Researcher: The target is a minor capsid protein: MAVFPDIRWPIYPIQESTPDISYKGQVENMTLITRKKTTKARRTYSVGYKLPTADYYKLRAFYDEVNCSGVFDWVHPETRETLNVRFADQLDFAANDYGVWMGTVKLQEV

The starting antibody Fv is: VH: EVQLVESGGGLVQPGGSLRLSCAASGFSIYDDAIHWVRQAPGKGLEWVAYISTRNRYTSYADSVKGRFTISADTSKNTAYLQMNSLRAEDTAVYYCAREERGYDSDIVDALDYWGQGTLVTVSS VL: DIQMTQSPSSLSASVGDRVTITCRASQSIDDELAWYQQKPGKAPKLLIYSASKLQSGVPSRFSGSRSGTDFTLTISSLQPEDFATYYCQQKDLSNIVTFGQGTKVEIK

In silico complex, binder last:
Amino acid sequence: MAVFPDIRWPIYPIQESTPDISYKGQVENMTLITRKKTTKARRTYSVGYKLPTADYYKLRAFYDEVNCSGVFDWVHPETRETLNVRFADQLDFAANDYGVWMGTVKLQEV
Amino acid sequence: EVQLVESGGGLVQPGGSLRLSCAASGFSIYDDAIHWVRQAPGKGLEWVAYISTRNRYTSYADSVKGRFTISADTSKNTAYLQMNSLRAEDTAVYYCAREERGYDSDIVDALDYWGQGTLVTVSS
Amino acid sequence: DIQMTQSPSSLSASVGDRVTITCRASQSIDDELAWYQQKPGKAPKLLIYSASKLQSGVPSRFSGSRSGTDFTLTISSLQPEDFATYYCQQKDLSNIVTFGQGTKVEIK
């Protein structure tokens, strides 16, 4: 099982989003029918990082290996749970000062 | 004041087991990584393993994978190296060393503080 | 794995000499190289990190540089306390750590 690279710990805030997975509909004679979706809401997380270049390169190499299709284990910085996730979006980091990269990592529960 | 103190070395027969301890003070082993590095008599430095407790991450040299297990007890601020199936070539002084992992640390991918080492001898 | 080839394996020098030690990486490691000093019976001591950054408390006669995959530790004017063994070290993108074989600096 792939594991999120061991890089410096994130900065706050850490954002969690739970999607609305319900359909709403009504059919004849006041009977409410819901169409089944996936059985679980898959949460997404947005986690900020301030990384030296060496750690950013570890993250980027990992992203290049798994991109948005690979599944890996990630330790949530606040809850300390190990979650099974994938990258939810592209990797966007900026070199704000020489040798310092800042950006967010977006992850989705599998 | 950052200090690292290794203990648990000794004489052991091939195939035996031994557990080394690395007691840390002056920093939290939850926050920073702990490495084990060994040095056979008259030889150079060989990296063995490290643990990053915050990230639940371990890394091992190929020479010890499957035989050695690194762990940490944050309540005692102590890291451990469980060495199983020991071989003569595992004979060495074992050092523990710190790698800073905080986002504001200037030092990257280097070991800034070392203990004085503990000797492990694997001999029939 | 990344191989680190350190040269020379030993050298003899006099107090006041300029000493140069080289470490070559088998592939690009950017600036991610550290240098350590080890005296007999003692633990290694970090001298330089990130190829050229001097660790706190280390004398300014020590310096590091990089040219491509070649890394150099220089002691501008060797002192009696500098007779020791020197190691380079890197940590790769998969968090595997490798030391060079070491260079022993002896009194001439």

Where do they meet?

Modeller: The heavy chain covers the target's D6 to I11 loop and reaches P52 and R80, while the light chain meets helical A54, Y57 and K58. Antibody residues carry H: or L:, target residues have no prefix, and numbering is sequential along each chain. All structures and binding outcomes here are computed, not measured.

Researcher: H:Y30 in CDR-H1 lies against R80 and hydrogen-bonds to it. How does H:Y30M look for binding?

Modeller: Unremarkable, with predicted binding about unchanged. Methionine only grazes R80, but H:R54 gains a backbone hydrogen bond there, perhaps compensating. The starting design remains the template, our best so far.

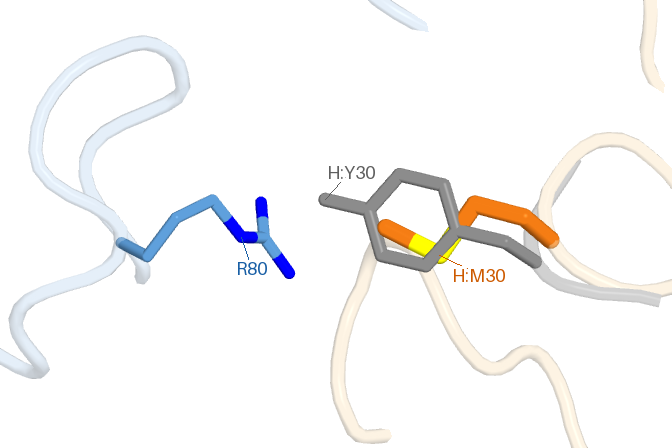
H:Y30M beside R80, with the old side chain gray, the new one orange and target residues blue. These views use one predicted model apiece and draw its polar contacts as dashes; the text follows the consensus of the predictions, so the two can differ.

Researcher: H:R54 in CDR-H2 rests on W9. Does H:R54L hurt or help?

Modeller: It helps predicted binding, and this mutant becomes the template. Leucine touches W9, P10 and P77, with a backbone hydrogen bond to R80. Those nonpolar rings probably suit a hydrophobic side chain better than a charged one.

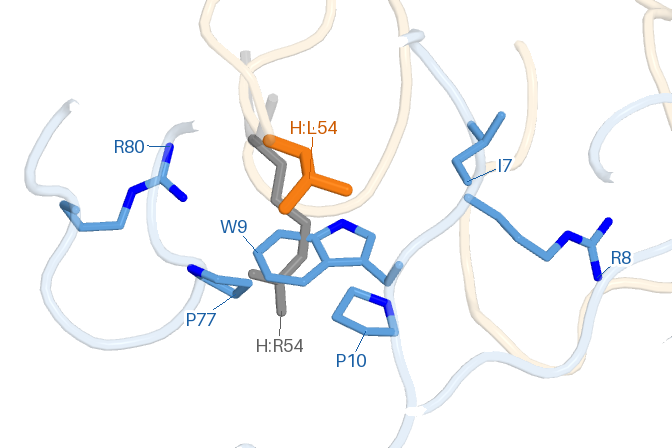
H:R54L among I7, R8, W9, P10, P77 and R80.

Researcher: H:S52 hydrogen-bonds to D6. How does H:S52Y fare against the template?

Modeller: Far worse in the prediction. No reliable bound arrangement emerges, so its contacts are unknown. Tyrosine may be too bulky where serine's small hydroxyl meets D6.

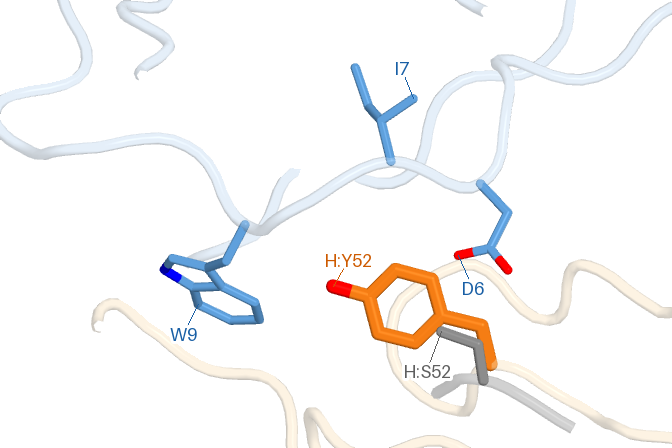
H:S52Y with D6, I7 and W9.

Researcher: H:Y30 now leans on W9 and R80. Does H:Y30M reduce affinity in this template?

Modeller: No, predicted affinity stays about level, and the template is kept. Methionine covers the same two residues, so the ring seems dispensable. Elsewhere, H:R101 gains contact with R8 but loses its D6 packing and hydrogen bonds to the D6 and I7 backbone.

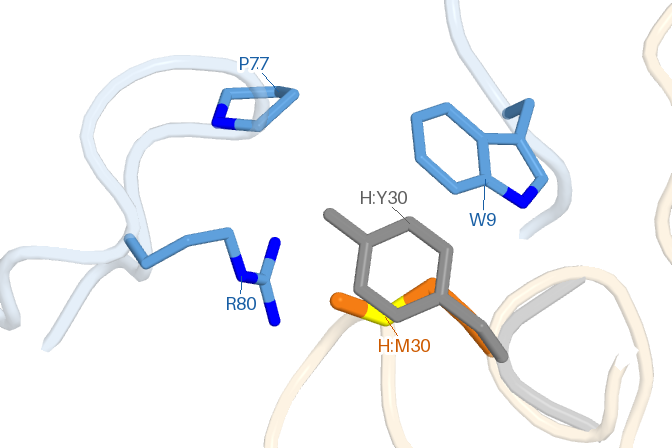
H:Y30M with W9, P77 and R80.

Researcher: H:Y103 in CDR-H3 touches I11 and makes a backbone hydrogen bond to R8, while L:L93 in CDR-L3 sits against Y57 and K58. How does H:Y103E with L:L93P look?

Modeller: Very poor; modelled binding deteriorates sharply, with no dependable placement on the target. Glutamate may suit nonpolar I11 badly, and proline may distort CDR-L3, but their effects cannot be separated.

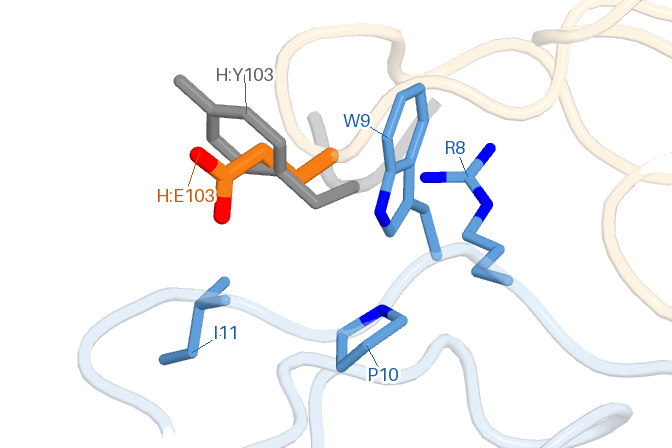
H:Y103E near R8, W9, P10 and I11.

Researcher: H:Y57 in CDR-H2 contacts V3 and D6, and H:V108 in CDR-H3 contacts P52. Say whether H:Y57I with H:V108L hurts or helps.

Modeller: It hurts predicted binding badly. Both new residues keep those partners. H:R101 loses contacts with D6 and I7, but it also does so harmlessly with H:Y30M. Altered side-chain shape at either position could be responsible.

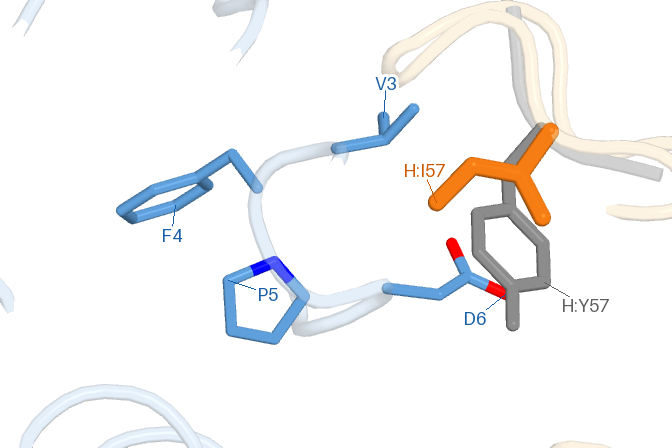
H:Y57I beside V3, F4, P5 and D6.

Researcher: H:Y30 still touches W9 and R80, and L:D92 in CDR-L3 only brushes K58. How does H:Y30M with L:D92G fare?

Modeller: It is predicted to fare better, and both substitutions enter the template. Methionine contacts R80, glycine hardly reaches K58, and H:R101 shifts toward R8 as before. Since H:Y30M alone is neutral, L:D92G appears to matter, by itself or in combination. The contacts do not show why.

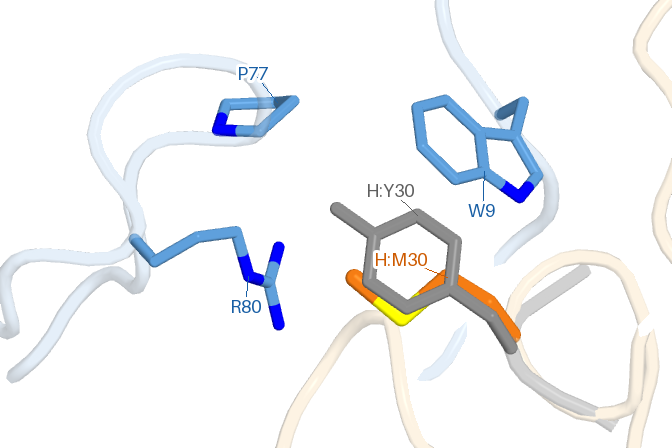
H:Y30M near W9, P77 and R80.

Researcher: L:D30 in CDR-L1 skims T53 and Y57, and L:N95 in CDR-L3 skims D6 and K58. Does L:D30Y with L:N95H reduce affinity?

Modeller: Yes, predicted affinity falls. Tyrosine settles against Y57, and histidine against D6 and K58. Crowding those charged residues might cost more than the added contact repays, though either substitution could be at fault.

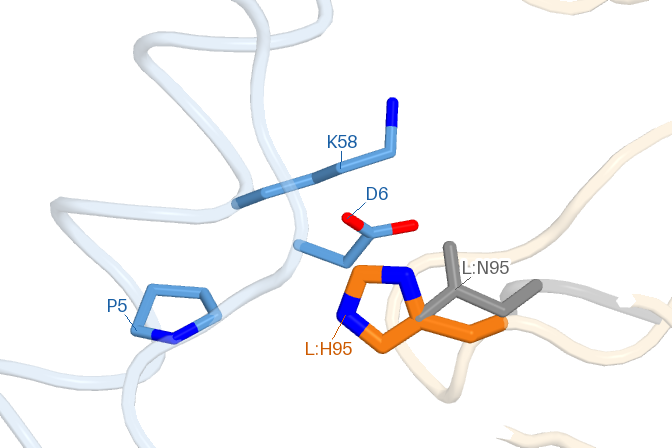
L:N95H with P5, D6 and K58.

Researcher: H:V108 sits on P52. How does H:V108A look?

Modeller: Very poor; computed binding drops steeply. Alanine still reaches P52, but backbone hydrogen bonds between H:D31 and W9 and between H:Y103 and R8 disappear. Valine's branched bulk may brace CDR-H3 against the target.

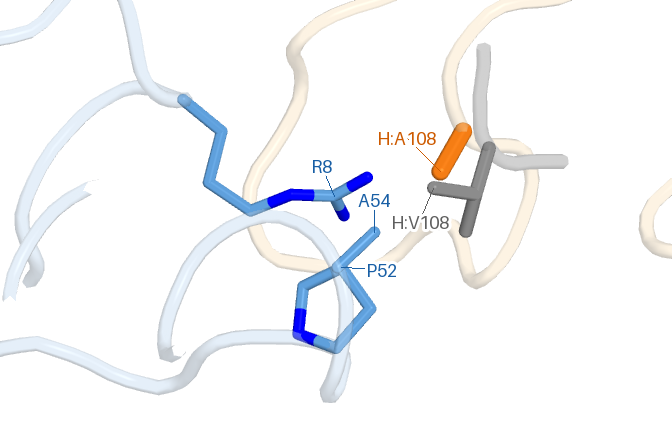
H:V108A with R8, P52 and A54.

Researcher: H:L54 lies against W9 and P77, its backbone bonded to R80. Does the reversion H:L54R hurt or help?

Modeller: It greatly hurts predicted binding. Arginine retains W9 and the R80 bond but loses P77, and contacts from H:R101 and H:Y103 to R8 also go. This supports a hydrophobic preference here.

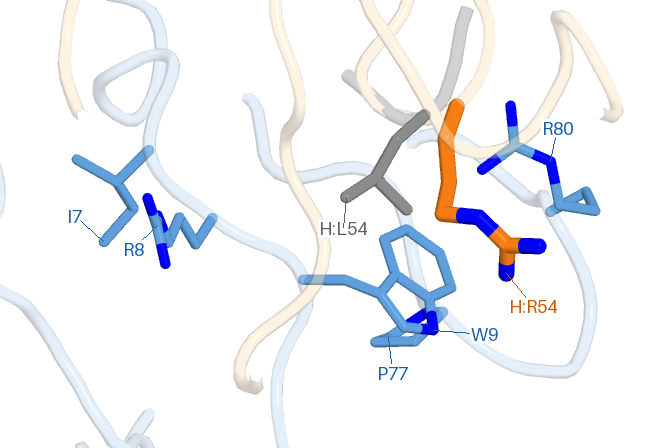
H:L54R among I7, R8, W9, P77 and R80.

Researcher: H:T53 has a backbone hydrogen bond to R80. H:R101 forms a salt bridge with D6, touches R8 and pairs backbones with W9. How does H:T53V with H:R101K fare?

Modeller: It fares worse in the prediction. All those contacts persist, and lysine adds a hydrogen bond to the D6 backbone, so the contacts leave the decline unexplained.

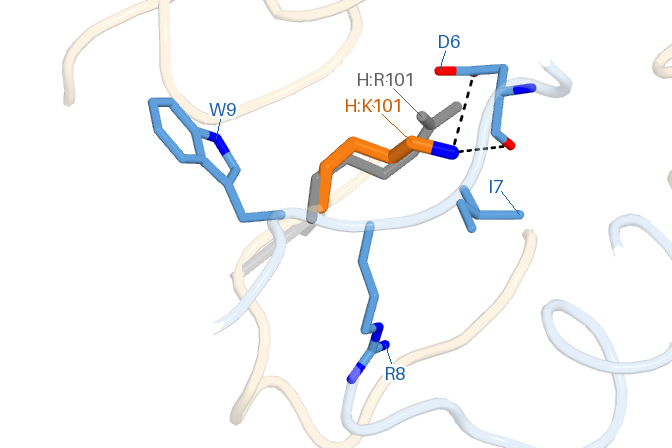
H:R101K alongside D6, I7, R8 and W9.

Researcher: H:V108 meets P52, and L:E32 in CDR-L1 meets A54. Does H:V108T with L:E32D reduce affinity?

Modeller: No, expected affinity is about the same, and the template stands. Threonine holds P52, while the shorter aspartate scarcely reaches A54. Threonine branches at the beta carbon like valine, unlike alanine or leucine, which may explain the tolerance.

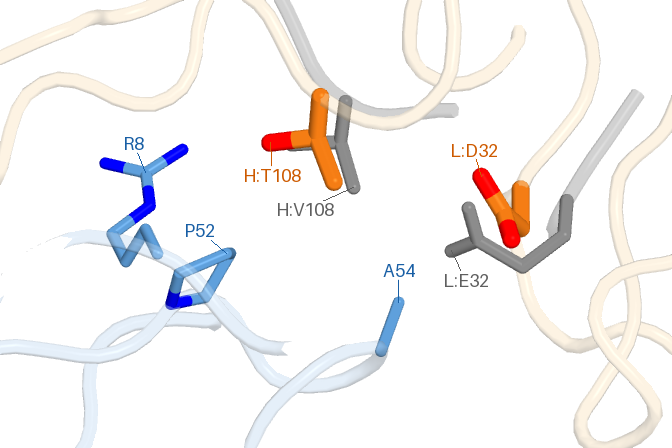
H:V108T and L:E32D with R8, P52 and A54.

Researcher: H:S105 in CDR-H3 makes a backbone hydrogen bond to R8. How does H:S105D look?

Modeller: Very poor; predicted binding deteriorates markedly, and the mutant has no trustworthy bound structure. Although R8 is positive, a larger, negative side chain may upset the loop shape that presents the backbone to it.

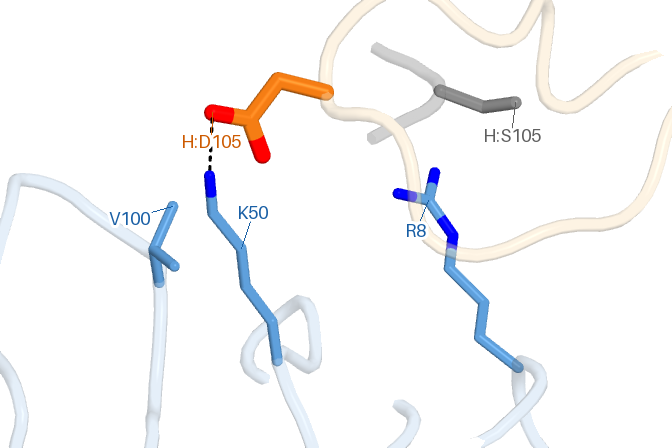
H:S105D near R8, K50 and V100.

Researcher: H:S52 hydrogen-bonds to D6, and L:N95 lightly contacts D6 and K58. Does H:S52N with L:N95Y hurt or help?

Modeller: It severely hurts modelled binding. Asparagine keeps the bond and presses on D6, while tyrosine lies against D6 and K58. Hydrogen bonds to I7, W9 and R80 are lost elsewhere. Extra bulk around D6, from either substitution, plausibly displaces the neighbouring contacts.

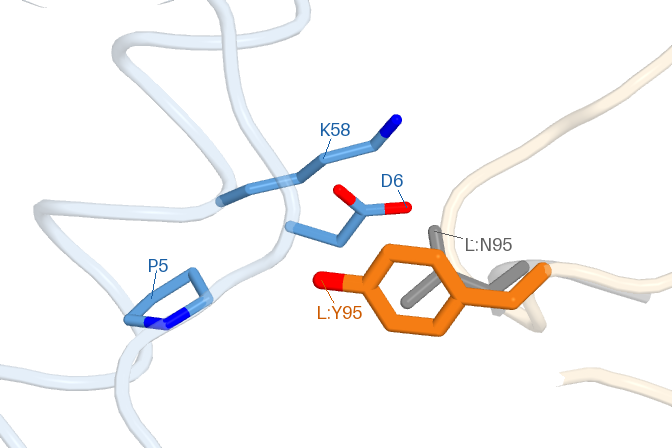
L:N95Y with P5, D6 and K58.

Researcher: H:E100 in CDR-H3 has no consistent contact with the target. How does H:E100P fare?

Modeller: It is predicted to fare better and joins the template. Proline makes no lasting contact either, but H:M30 gains a backbone hydrogen bond to W9. Proline's restricted backbone may hold CDR-H3 in a suitable shape.

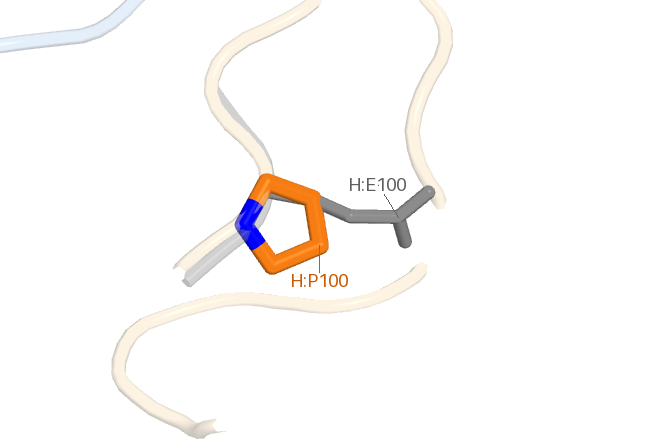
H:E100P, with no target residue near enough to draw.

Researcher: Which design is best overall?

Modeller: The one carrying H:Y30M, H:R54L, H:E100P and L:D92G. It is predicted to bind far better than the start, with a confidently modelled interface.

Its sequence is: VH: EVQLVESGGGLVQPGGSLRLSCAASGFSIMDDAIHWVRQAPGKGLEWVAYISTLNRYTSYADSVKGRFTISADTSKNTAYLQMNSLRAEDTAVYYCAREPRGYDSDIVDALDYWGQGTLVTVSS VL: DIQMTQSPSSLSASVGDRVTITCRASQSIDDELAWYQQKPGKAPKLLIYSASKLQSGVPSRFSGSRSGTDFTLTISSLQPEDFATYYCQQKGLSNIVTFGQGTKVEIK

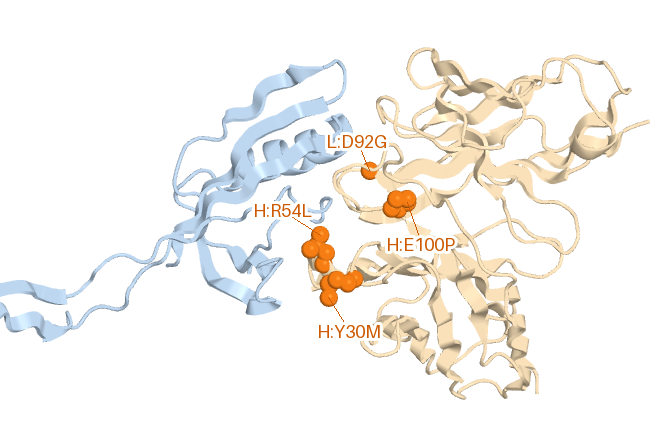
The final complex, with the target pale blue, the binder pale orange and side chains that differ from the start as orange spheres.

Researcher: What does this target want from a binder?

Modeller: The predictions favor a close fit around the D6 to I11 loop. D6 takes hydrogen bonds from H:Y50, H:S52 and H:N55 and a salt bridge from H:R101, while the CDR-H3 backbone holds R8. They favor hydrophobic H:L54 against W9 and P77, a valine-shaped side chain at H:108 on P52, and small serines at H:52 and H:105. H:P100 and, alongside H:M30, L:G92 seem to help indirectly.

They disfavor arginine at H:54, alanine at H:108, aspartate at H:105 and added bulk around D6. Keeping H:Y57, H:R101, H:Y103 and L:L93 looks prudent, though that evidence comes only from paired substitutions.